Researcher: The target is a formyl transferase C-terminal domain-containing protein from Fusarium.

Target sequence: MLIQGLRDGVYVPPRQNAGWRAEELSDEQLVHAPKVTKADGRIKWTQWTGDDIVRRVRVLGSVWTHAVNKKGDKKRLIFQDVETISSKDIGNHGAKVRVLEDTGVVLETPIWDQGDGSCAIRALDGSVIRVKKIKEEGKSQRDAIVGLRGYIADD

Starting binder: GPEEEVAGLSEAELEELIRQLQALMAELERAMRITAATYAAKQQEVAEGGGRPSPFEEQFLRDTMDNYMSLMRQLAEAMRRYEAARRRLAQFHQ

Here is the predicted structure of the unmutated complex.
């Protein structure tokens, strides 16, 4: 019976990902290979520039952060439709949102209403992203400034 | 306070808390370095532009200084928690 080799899968495409068939970073799962997880989309405010954040959105579709609302509750905010913009002309109308790192670092992150529903946010290095849509986990997606209204530290 | 936080912890819980506080302090120090560099770079831009900051530049410097001061307060608190945890752990080893 000749077909046995083919049916038994004896020739594994080999070795490209050979150590325990380690998967590349892909949709597939392996015990030994790193996987794209929900944690991969968490914004690292203490490390990332605005360009870093936008690159992650391109790869993952969105990024997210924990933030503290006016009531003091920690919520997960998902940022969608994110781009880098120039910091040159954002103006002085700043409010702040309290964001939380998983290590426990708290940052008061400056934000600016852009007047069209979007919100500009400044990273620690001074670079700026523009966020058009935000989804609070468990709620509908909103224009970014609407979604952040309950999170403004200066209320 | 910090002494109350650690008083009821087991030796293993203290060791884990110490590891977490070390990671927190390292991240705070990194964030402070980035924030200080951002402040210095903006000051340099102001100086190159004639030394008088625009209202935008004044706000930028103020926000960045506020961030730095907040991070410094968080570091000081983390250090107090770390010291309390280290003192408590030492008692287990006496």
């Amino acid at each position: 019976m000749l077909i046995q080799g083919l049916r038994d899968g004896v020739y594994v495409p080999p070795r490209q990902n050979a150590g325990w068939r380690a998967e590349e970073l892909s949709d597939e799962q392996l015990v030994h290979a790193p996987k794209v997880t929900k944690a991969d989309g968490r914004i690292k405010w203490t490390q990332w520039t605005g360009d870093d954040i936008v690159r992650r959105v391109r790869v993952l579709g969105s990024v997210w952060t924990h933030a503290v609302n006016k009531k003091g509750d920690k919520k997960r905010l998902i940022f969608q439709d994110v781009e880098t913009i120039s910091s040159k002309d954002i103006g002085n109308h700043g409010a702040k949102v309290r964001v939380l790192e998983d290590t426990g670092v708290v940052l008061e992150t400056p934000i600016w209403d852009q007047g069209d529903g979007s919100c500009a946010i400044r990273a620690l290095d001074g670079s700026v992203i523009r966020v058009k849509k935000i989804k609070e986990e468990g709620k509908s997606q909103r224009d970014a400034i609407v979604g952040l209204r309950g999170y403004i530290a200066d209320d | 306070g910090p002494e109350e936080e650690v008083a009821g912890l087991s030796e293993a819980e203290l060791e884990e808390l110490i590891r977490q506080l070390q990671a927190l302090m390292a991240e705070l120090e990194r964030a402070m370095r980035i924030t200080a560099a951002t402040y210095a770079a903006k000051q340099q831009e102001v100086a190159e532009g004639g030394g008088r900051p625009s209202p935008f530049e004044e706000q930028f410097l103020r926000d960045t200084m506020d961030n730095y001061m907040s991070l410094m307060r968080q570091l000081a608190e983390a250090m107090r928690r770390y010291e309390a945890a280290r003192r408590r752990l030492a008692q287990f080893h006496q």

Modeller: All structures and binding effects here come from computed predictions, not laboratory measurements.

Researcher: In the binder's second helix, Ile34 rests against the target's Leu124 and Asp125, while Thr35 grazes Leu124. Tell me whether p.Ile34Val + p.Thr35Arg affects binding.

Modeller: It seems to: predicted binding weakens sharply. Both new residues touch Leu124, but Val34 misses Asp125. The binder shifts, and its Thr38 loses a hydrogen bond to the Leu124 backbone. A shorter side chain beside a bulkier one may unseat the helix.

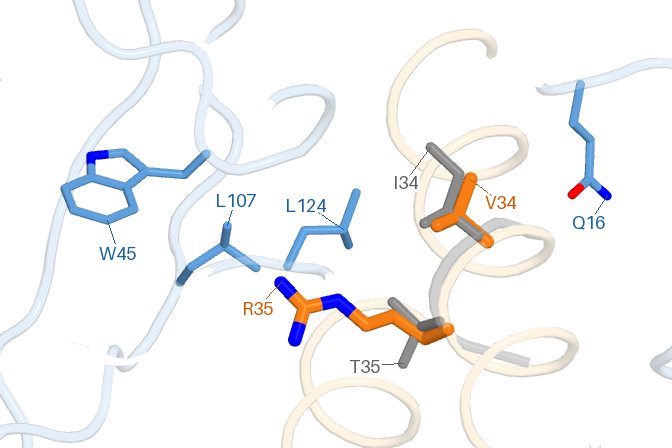
The p.Ile34Val + p.Thr35Arg site near target Leu124, with the old binder overlaid on the new pose, old side chains gray, new ones orange and target residues blue. The close-ups each come from a single predicted structure, whose polar contacts are dashed; the description keeps to bonds found in a majority of the models.

Researcher: Binder Glu27 hydrogen-bonds to the target's Thr46 and Thr103, close to the acidic Glu101 and Asp102. Binder Ala31 also touches Thr46. Would p.Glu27Tyr + p.Ala31Arg be a gain or a loss?

Modeller: A large predicted loss. The variant has no reliable placement, so its contacts can't be read. Two bulky side chains might crowd the surface around Thr46.

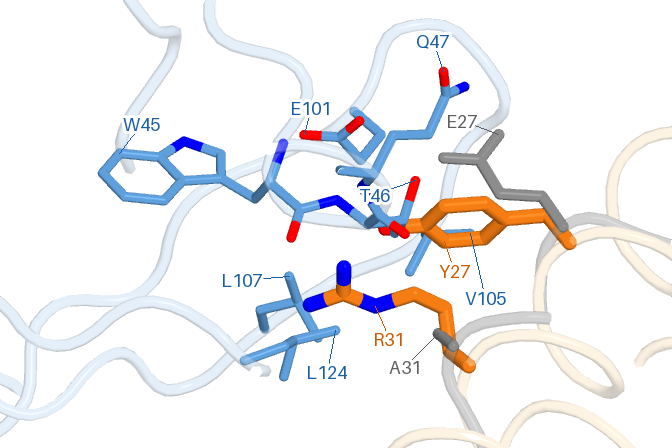
The p.Glu27Tyr + p.Ala31Arg variant laid onto the earlier pose, near target Thr46, Glu101 and Val105.

Researcher: In the binder's third helix, Asp63 forms salt bridges with target Lys96 and Arg122 and touches Pro110. Asp66 also pairs with Lys96. Which direction does binding move with p.Asp63Trp + p.Asp66Glu?

Modeller: Upward in the prediction, making this the reference. Trp63 lies across the target's Gly94, Ala95, Lys96 and Pro110, while Glu66 keeps the Lys96 salt bridge. Covering that patch with a ring may outweigh the exposed charge pairs given up, though either mutation could contribute.

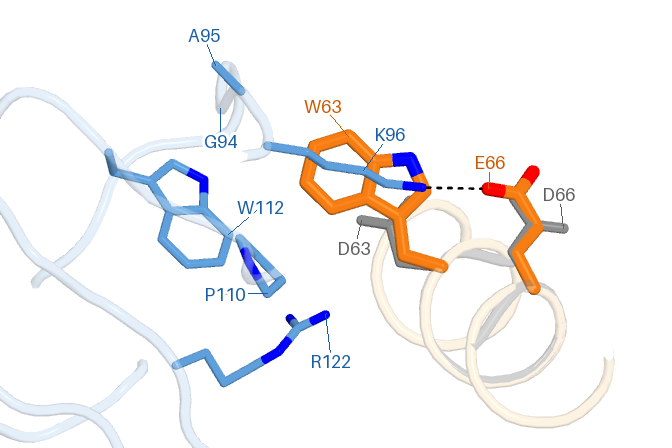
The p.Asp63Trp + p.Asp66Glu site by target Lys96 and Pro110, with the old binder overlaid on the new pose.

Researcher: Binder Leu28 contacts target Val105, and Met79 has no consistent partner. Does p.Leu28Ile + p.Met79His affect binding?

Modeller: It doesn't appear to in the model, so the reference stays. Ile28 still meets Val105, and His79 makes no lasting contact. Either aliphatic shape seems to suit this hydrophobic spot.

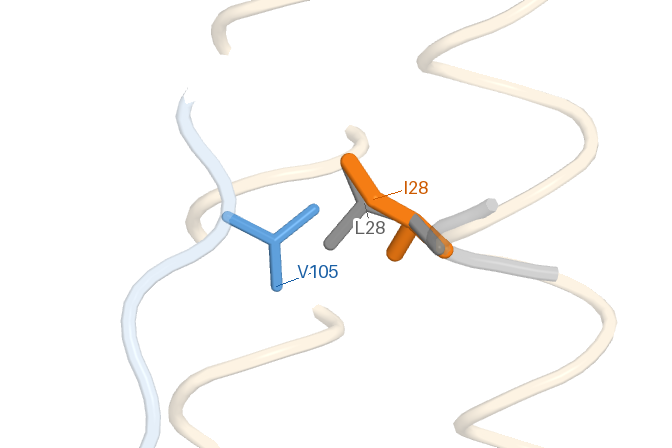
The p.Leu28Ile mutation beside target Val105.

Researcher: Binder Gln74 lies against target Val106 and hydrogen-bonds to its backbone. Tyr82 has no stable contact. Is p.Gln74Phe + p.Tyr82Ile a gain or a loss?

Modeller: A predicted loss. The binder docks differently, with Phe74 against the target's Val36, Asp40, Arg56 and Val59, and Ile82 still unengaged. Phenylalanine cannot hydrogen-bond to the strand's backbone, which may have helped fix the original placement.

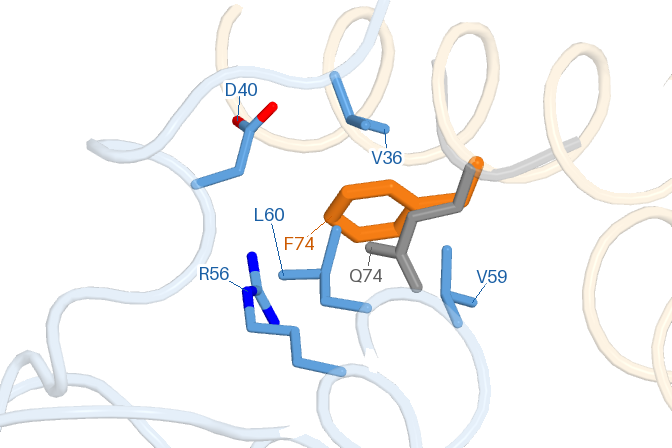
The p.Gln74Phe site near target Val36, Asp40, Arg56 and Val59, with the old binder overlaid on the new pose.

Researcher: Binder Trp63 covers the target's Gly94 to Lys96 and Pro110, while Tyr68 has no regular partner. Where does binding go with p.Trp63Phe + p.Tyr68Phe?

Modeller: Nowhere; the prediction stays flat and the reference stands. The pose shifts, Phe63 trades target Ala95 for Trp112, and Phe68 brushes target Ile3. The smaller ring apparently covers enough of the patch.

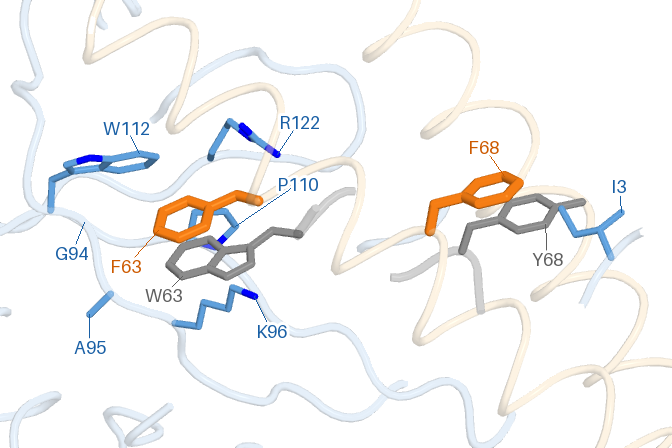
The p.Trp63Phe + p.Tyr68Phe mutations with target Ile3, Lys96, Pro110 and Trp112.

Researcher: Binder Ala36 skims target Leu6, and Phe56 sits against target Ile90. Tell me whether p.Ala36Tyr + p.Phe56Tyr matters.

Modeller: It doesn't seem to: predicted binding is similar, and neither is kept. Tyr36 finds no steady partner. Tyr56 adds contact with target Trp112 and a hydrogen bond to Arg122, but binder Glu27 loses its bond to Thr103, perhaps offsetting them.

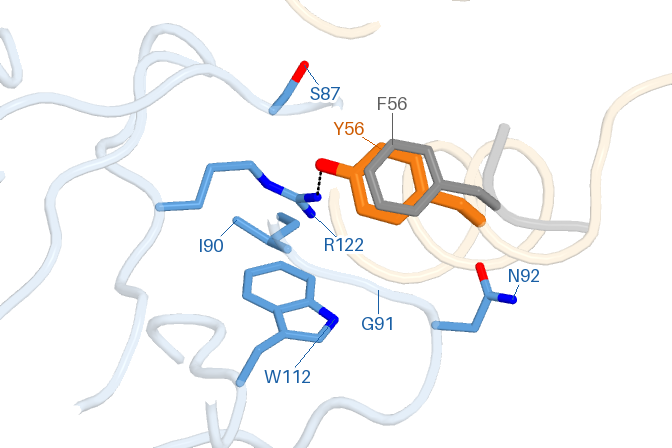
The p.Phe56Tyr mutation among target Ile90, Trp112 and Arg122.

Researcher: Binder Glu27 bonds to the two target threonines. Thr38 bonds to the target's Leu124 backbone and touches Asp125. Would p.Glu27Ile + p.Thr38Ile be a gain or a loss?

Modeller: A heavy loss, as modelled. The isoleucines still touch those threonines and Asp125, but the hydrogen bonds vanish and the binder shifts. Nonpolar contact probably cannot replace these polar anchors.

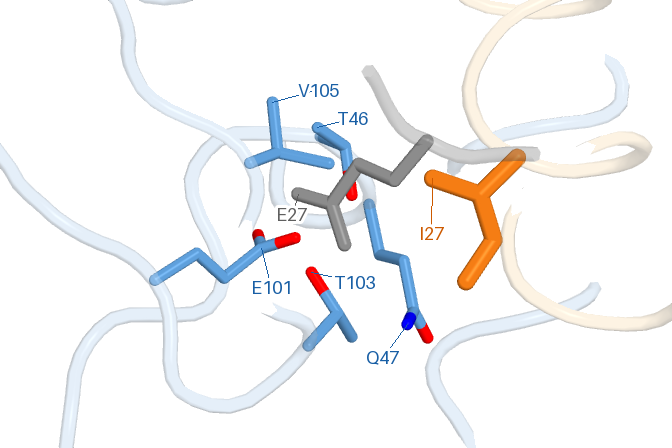
The p.Glu27Ile mutation near target Thr46, Thr103 and Val105.

Researcher: Neither Gln22 nor Met32 of the binder consistently touches the target. Which way does binding move with p.Gln22Asn + p.Met32Phe?

Modeller: Downward, by the prediction. Neither replacement engages the target. Binder Glu27 loses its bond to target Thr103, but that also happened without penalty in the Tyr56 variant, so the contacts leave this unexplained.

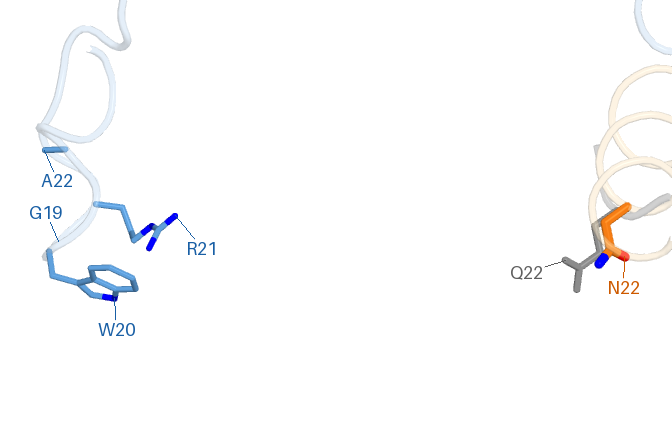
The p.Gln22Asn mutation with target Gly19, Trp20, Arg21 and Ala22.

Researcher: Binder Ala31 touches target Thr46, and Thr38 holds the target's Leu124 backbone. Does p.Ala31Ile + p.Thr38Arg change binding?

Modeller: It seems to: computed binding falls steeply. Ile31 additionally reaches target Val105, and Arg38 lies against Asp125 without a salt bridge or the backbone bond. The pose shifts, and binder Glu27 lets go of Thr46. Extra bulk may be prying the helix away.

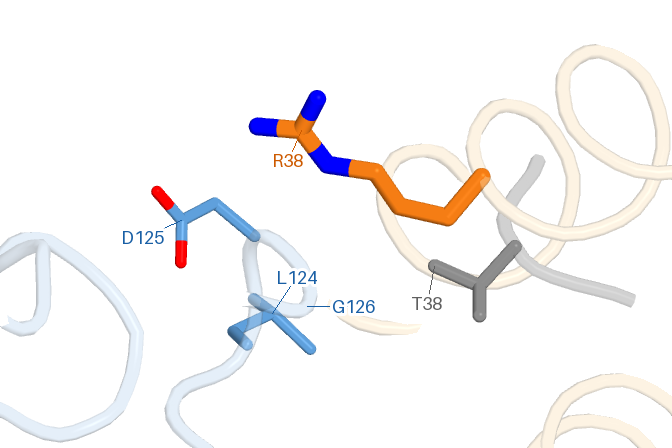
The p.Thr38Arg mutation beside target Leu124, Asp125 and Gly126.

Researcher: Binder Leu24 lies along the target's Thr103, Gly104 and Val105, and Phe56 meets Ile90. Is p.Leu24Lys + p.Phe56Leu a gain or a loss?

Modeller: A predicted gain, and the new reference. Lys24 keeps the same neighbours, while Leu56 only grazes target Gly91 and Asn92. The contacts don't explain it. Lysine's charge might complement the target's nearby Glu101 and Asp102, but no salt bridge appears.

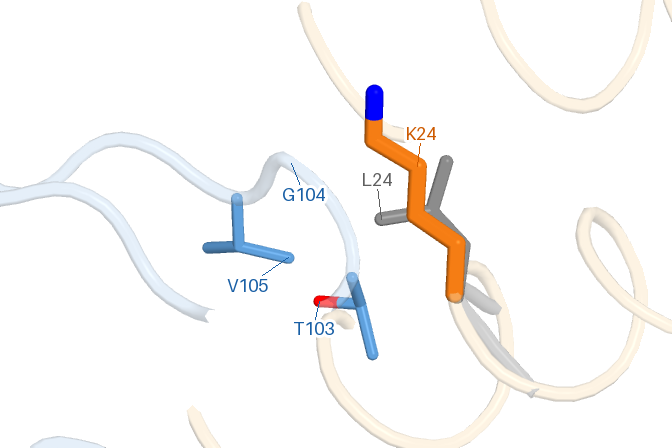
The p.Leu24Lys mutation along target Thr103, Gly104 and Val105.

Researcher: Binder Leu56 now skims the target's Gly91 and Asn92, and Leu71 contacts Leu107. Which direction does p.Leu56Ile + p.Leu71Gln take binding?

Modeller: Neither; it stays level in the model, so both are dropped. Ile56 brushes Asn92, and Gln71 still meets Leu107, presumably through its carbon chain. Both positions look tolerant.

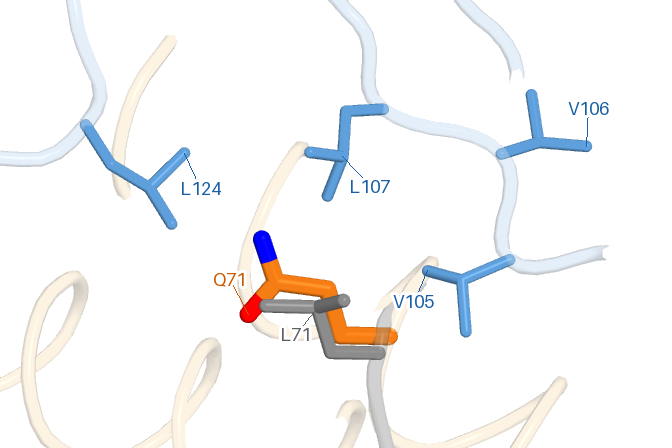
The p.Leu71Gln mutation near target Leu107 and Leu124.

Researcher: Binder Leu28 touches target Val105, and Phe60 leans on target Arg122. Tell me whether p.Leu28Ile + p.Phe60Glu affects binding.

Modeller: It seems to: predicted binding weakens. Ile28 keeps its contact, but Glu60 hardly reaches the target's Ile90, Trp112 and Arg122, and forms no salt bridge. Since Ile28 was tolerated earlier, losing the ring is the likelier cause.

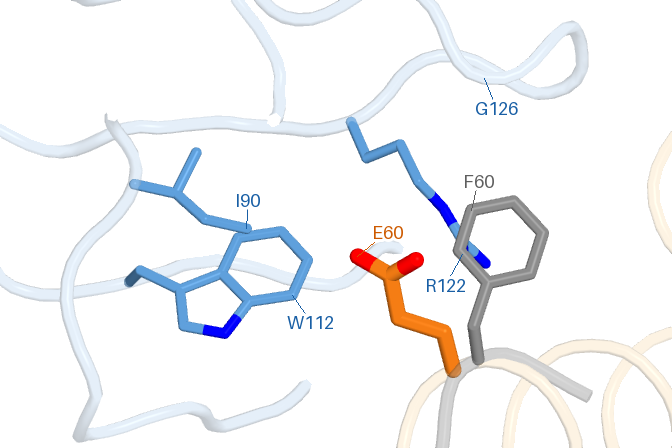
The p.Phe60Glu mutation near target Ile90, Trp112 and Arg122.

Researcher: Binder Ile34 rests on the target's Leu124 and Asp125, and Leu71 on Leu107. Would p.Ile34Leu + p.Leu71Met be a gain or a loss?

Modeller: Neither one, as predicted, and the reference holds. Leu34 keeps both partners, unlike the earlier valine, and Met71 moves to Leu124. Similarly sized hydrophobic residues seem interchangeable here.

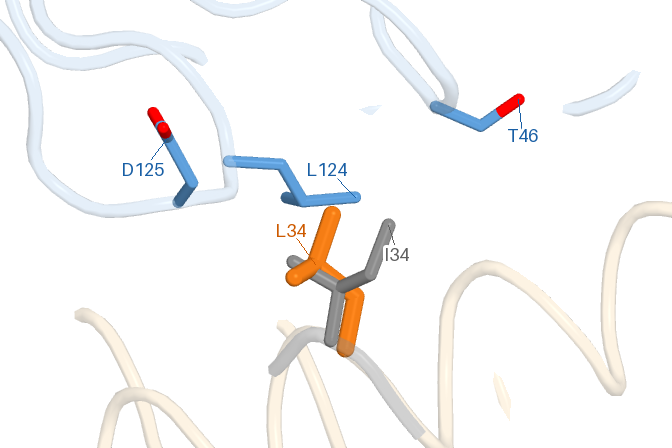
The p.Ile34Leu mutation beside target Leu124 and Asp125.

Researcher: Binder Lys42 has no stable partner, and Trp63 covers the patch around target Pro110. Where does binding move with p.Lys42Glu + p.Trp63Phe?

Modeller: Upward in the model, so this becomes the reference. Glu42 forms a salt bridge with target Arg122. Phe63 keeps the patch and adds target Trp112, while binder Gln59 gains hydrogen bonds to Trp112 and the Gly94 backbone. Phe63 brought no gain in its earlier pairing, which points toward the charge reversal without isolating it.

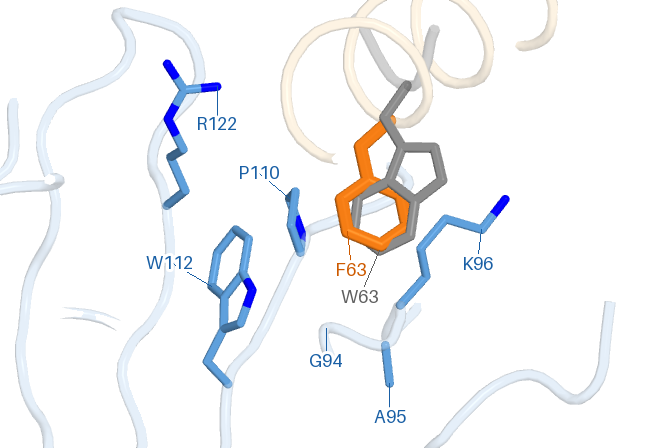
The p.Trp63Phe mutation among target Gly94, Lys96, Pro110 and Trp112.

Researcher: Binder Thr38 bonds to the target's Leu124 backbone. Gln59 bonds to target Trp112 and the backbones of Asn92 and Gly94. Does p.Thr38Asn + p.Gln59His affect binding?

Modeller: It appears to: modelled binding declines. Asn38 makes only glancing contacts, and His59 keeps just the Asn92 bond. Both are polar, so these sites probably need a particular geometry as well.

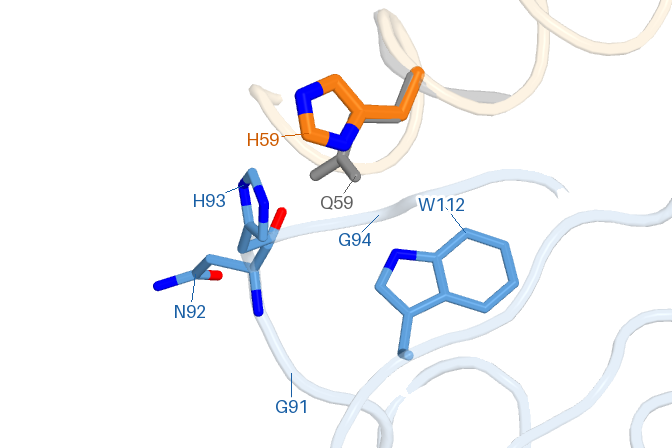
The p.Gln59His mutation near target Asn92, Gly94 and Trp112.

Researcher: Binder Glu27 still bonds to the target's Thr46 and Thr103, and Phe60 now contacts Ser87, Ile90, Trp112 and Arg122. Is p.Glu27Val + p.Phe60Glu a gain or a loss?

Modeller: A large predicted loss. Val27 touches target Thr46 and Val105 without hydrogen bonding, and Glu60 just grazes Ser87 and Arg122. Binder Gln59 also loses its Trp112 bond. Each helix probably gives up an anchor.

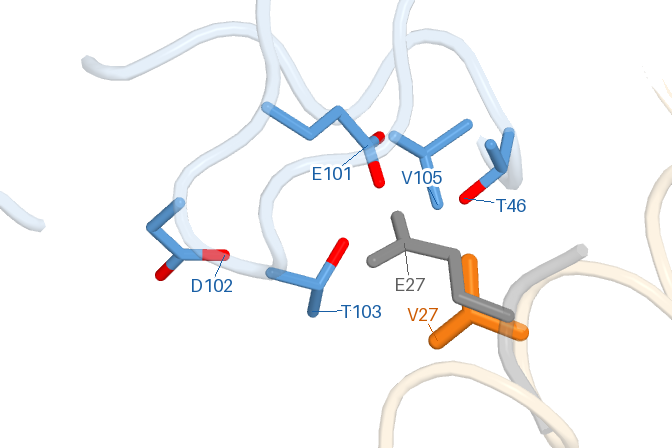
The p.Glu27Val mutation near target Thr46, Thr103 and Val105.

Researcher: Which design is best overall?

Modeller: The one carrying p.Leu24Lys + p.Lys42Glu + p.Phe56Leu + p.Asp63Phe + p.Asp66Glu. It is predicted to bind far better than the start, with a confidently modelled interface.

Final binder: GPEEEVAGLSEAELEELIRQLQAKMAELERAMRITAATYAAEQQEVAEGGGRPSPLEEQFLRFTMENYMSLMRQLAEAMRRYEAARRRLAQFHQ

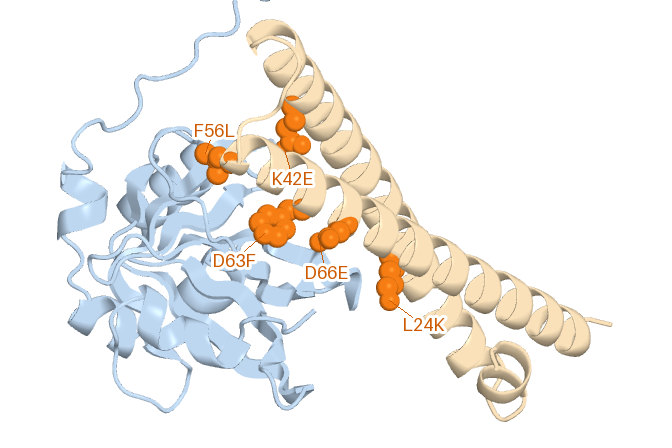
The final complex, with the target pale blue, the binder pale orange and side chains that differ from the start as orange spheres.

Researcher: What does this target want from a binder?

Modeller: Mutations came in pairs, so individual roles are inferred. On the binder's second helix, the predictions favor Glu27 bonding to target Thr46 and Thr103 despite the acidic neighbours, and Thr38 bonding to the Leu124 backbone. They also favor leucine or isoleucine at 28 and 34, alanine at 31, lysine at 24, and Glu42 facing target Arg122.

On the third helix, they favor aromatic rings at 60 and 63 around the target's Trp112 and Pro110, an acid at 66 for Lys96, and glutamines at 59 and 74 bonding to the target's backbone. Binder positions 56 and 71 are more forgiving.

They disfavor replacing those hydrogen-bonding residues, adding bulk at 31, and putting glutamate at 60, even with an arginine close by.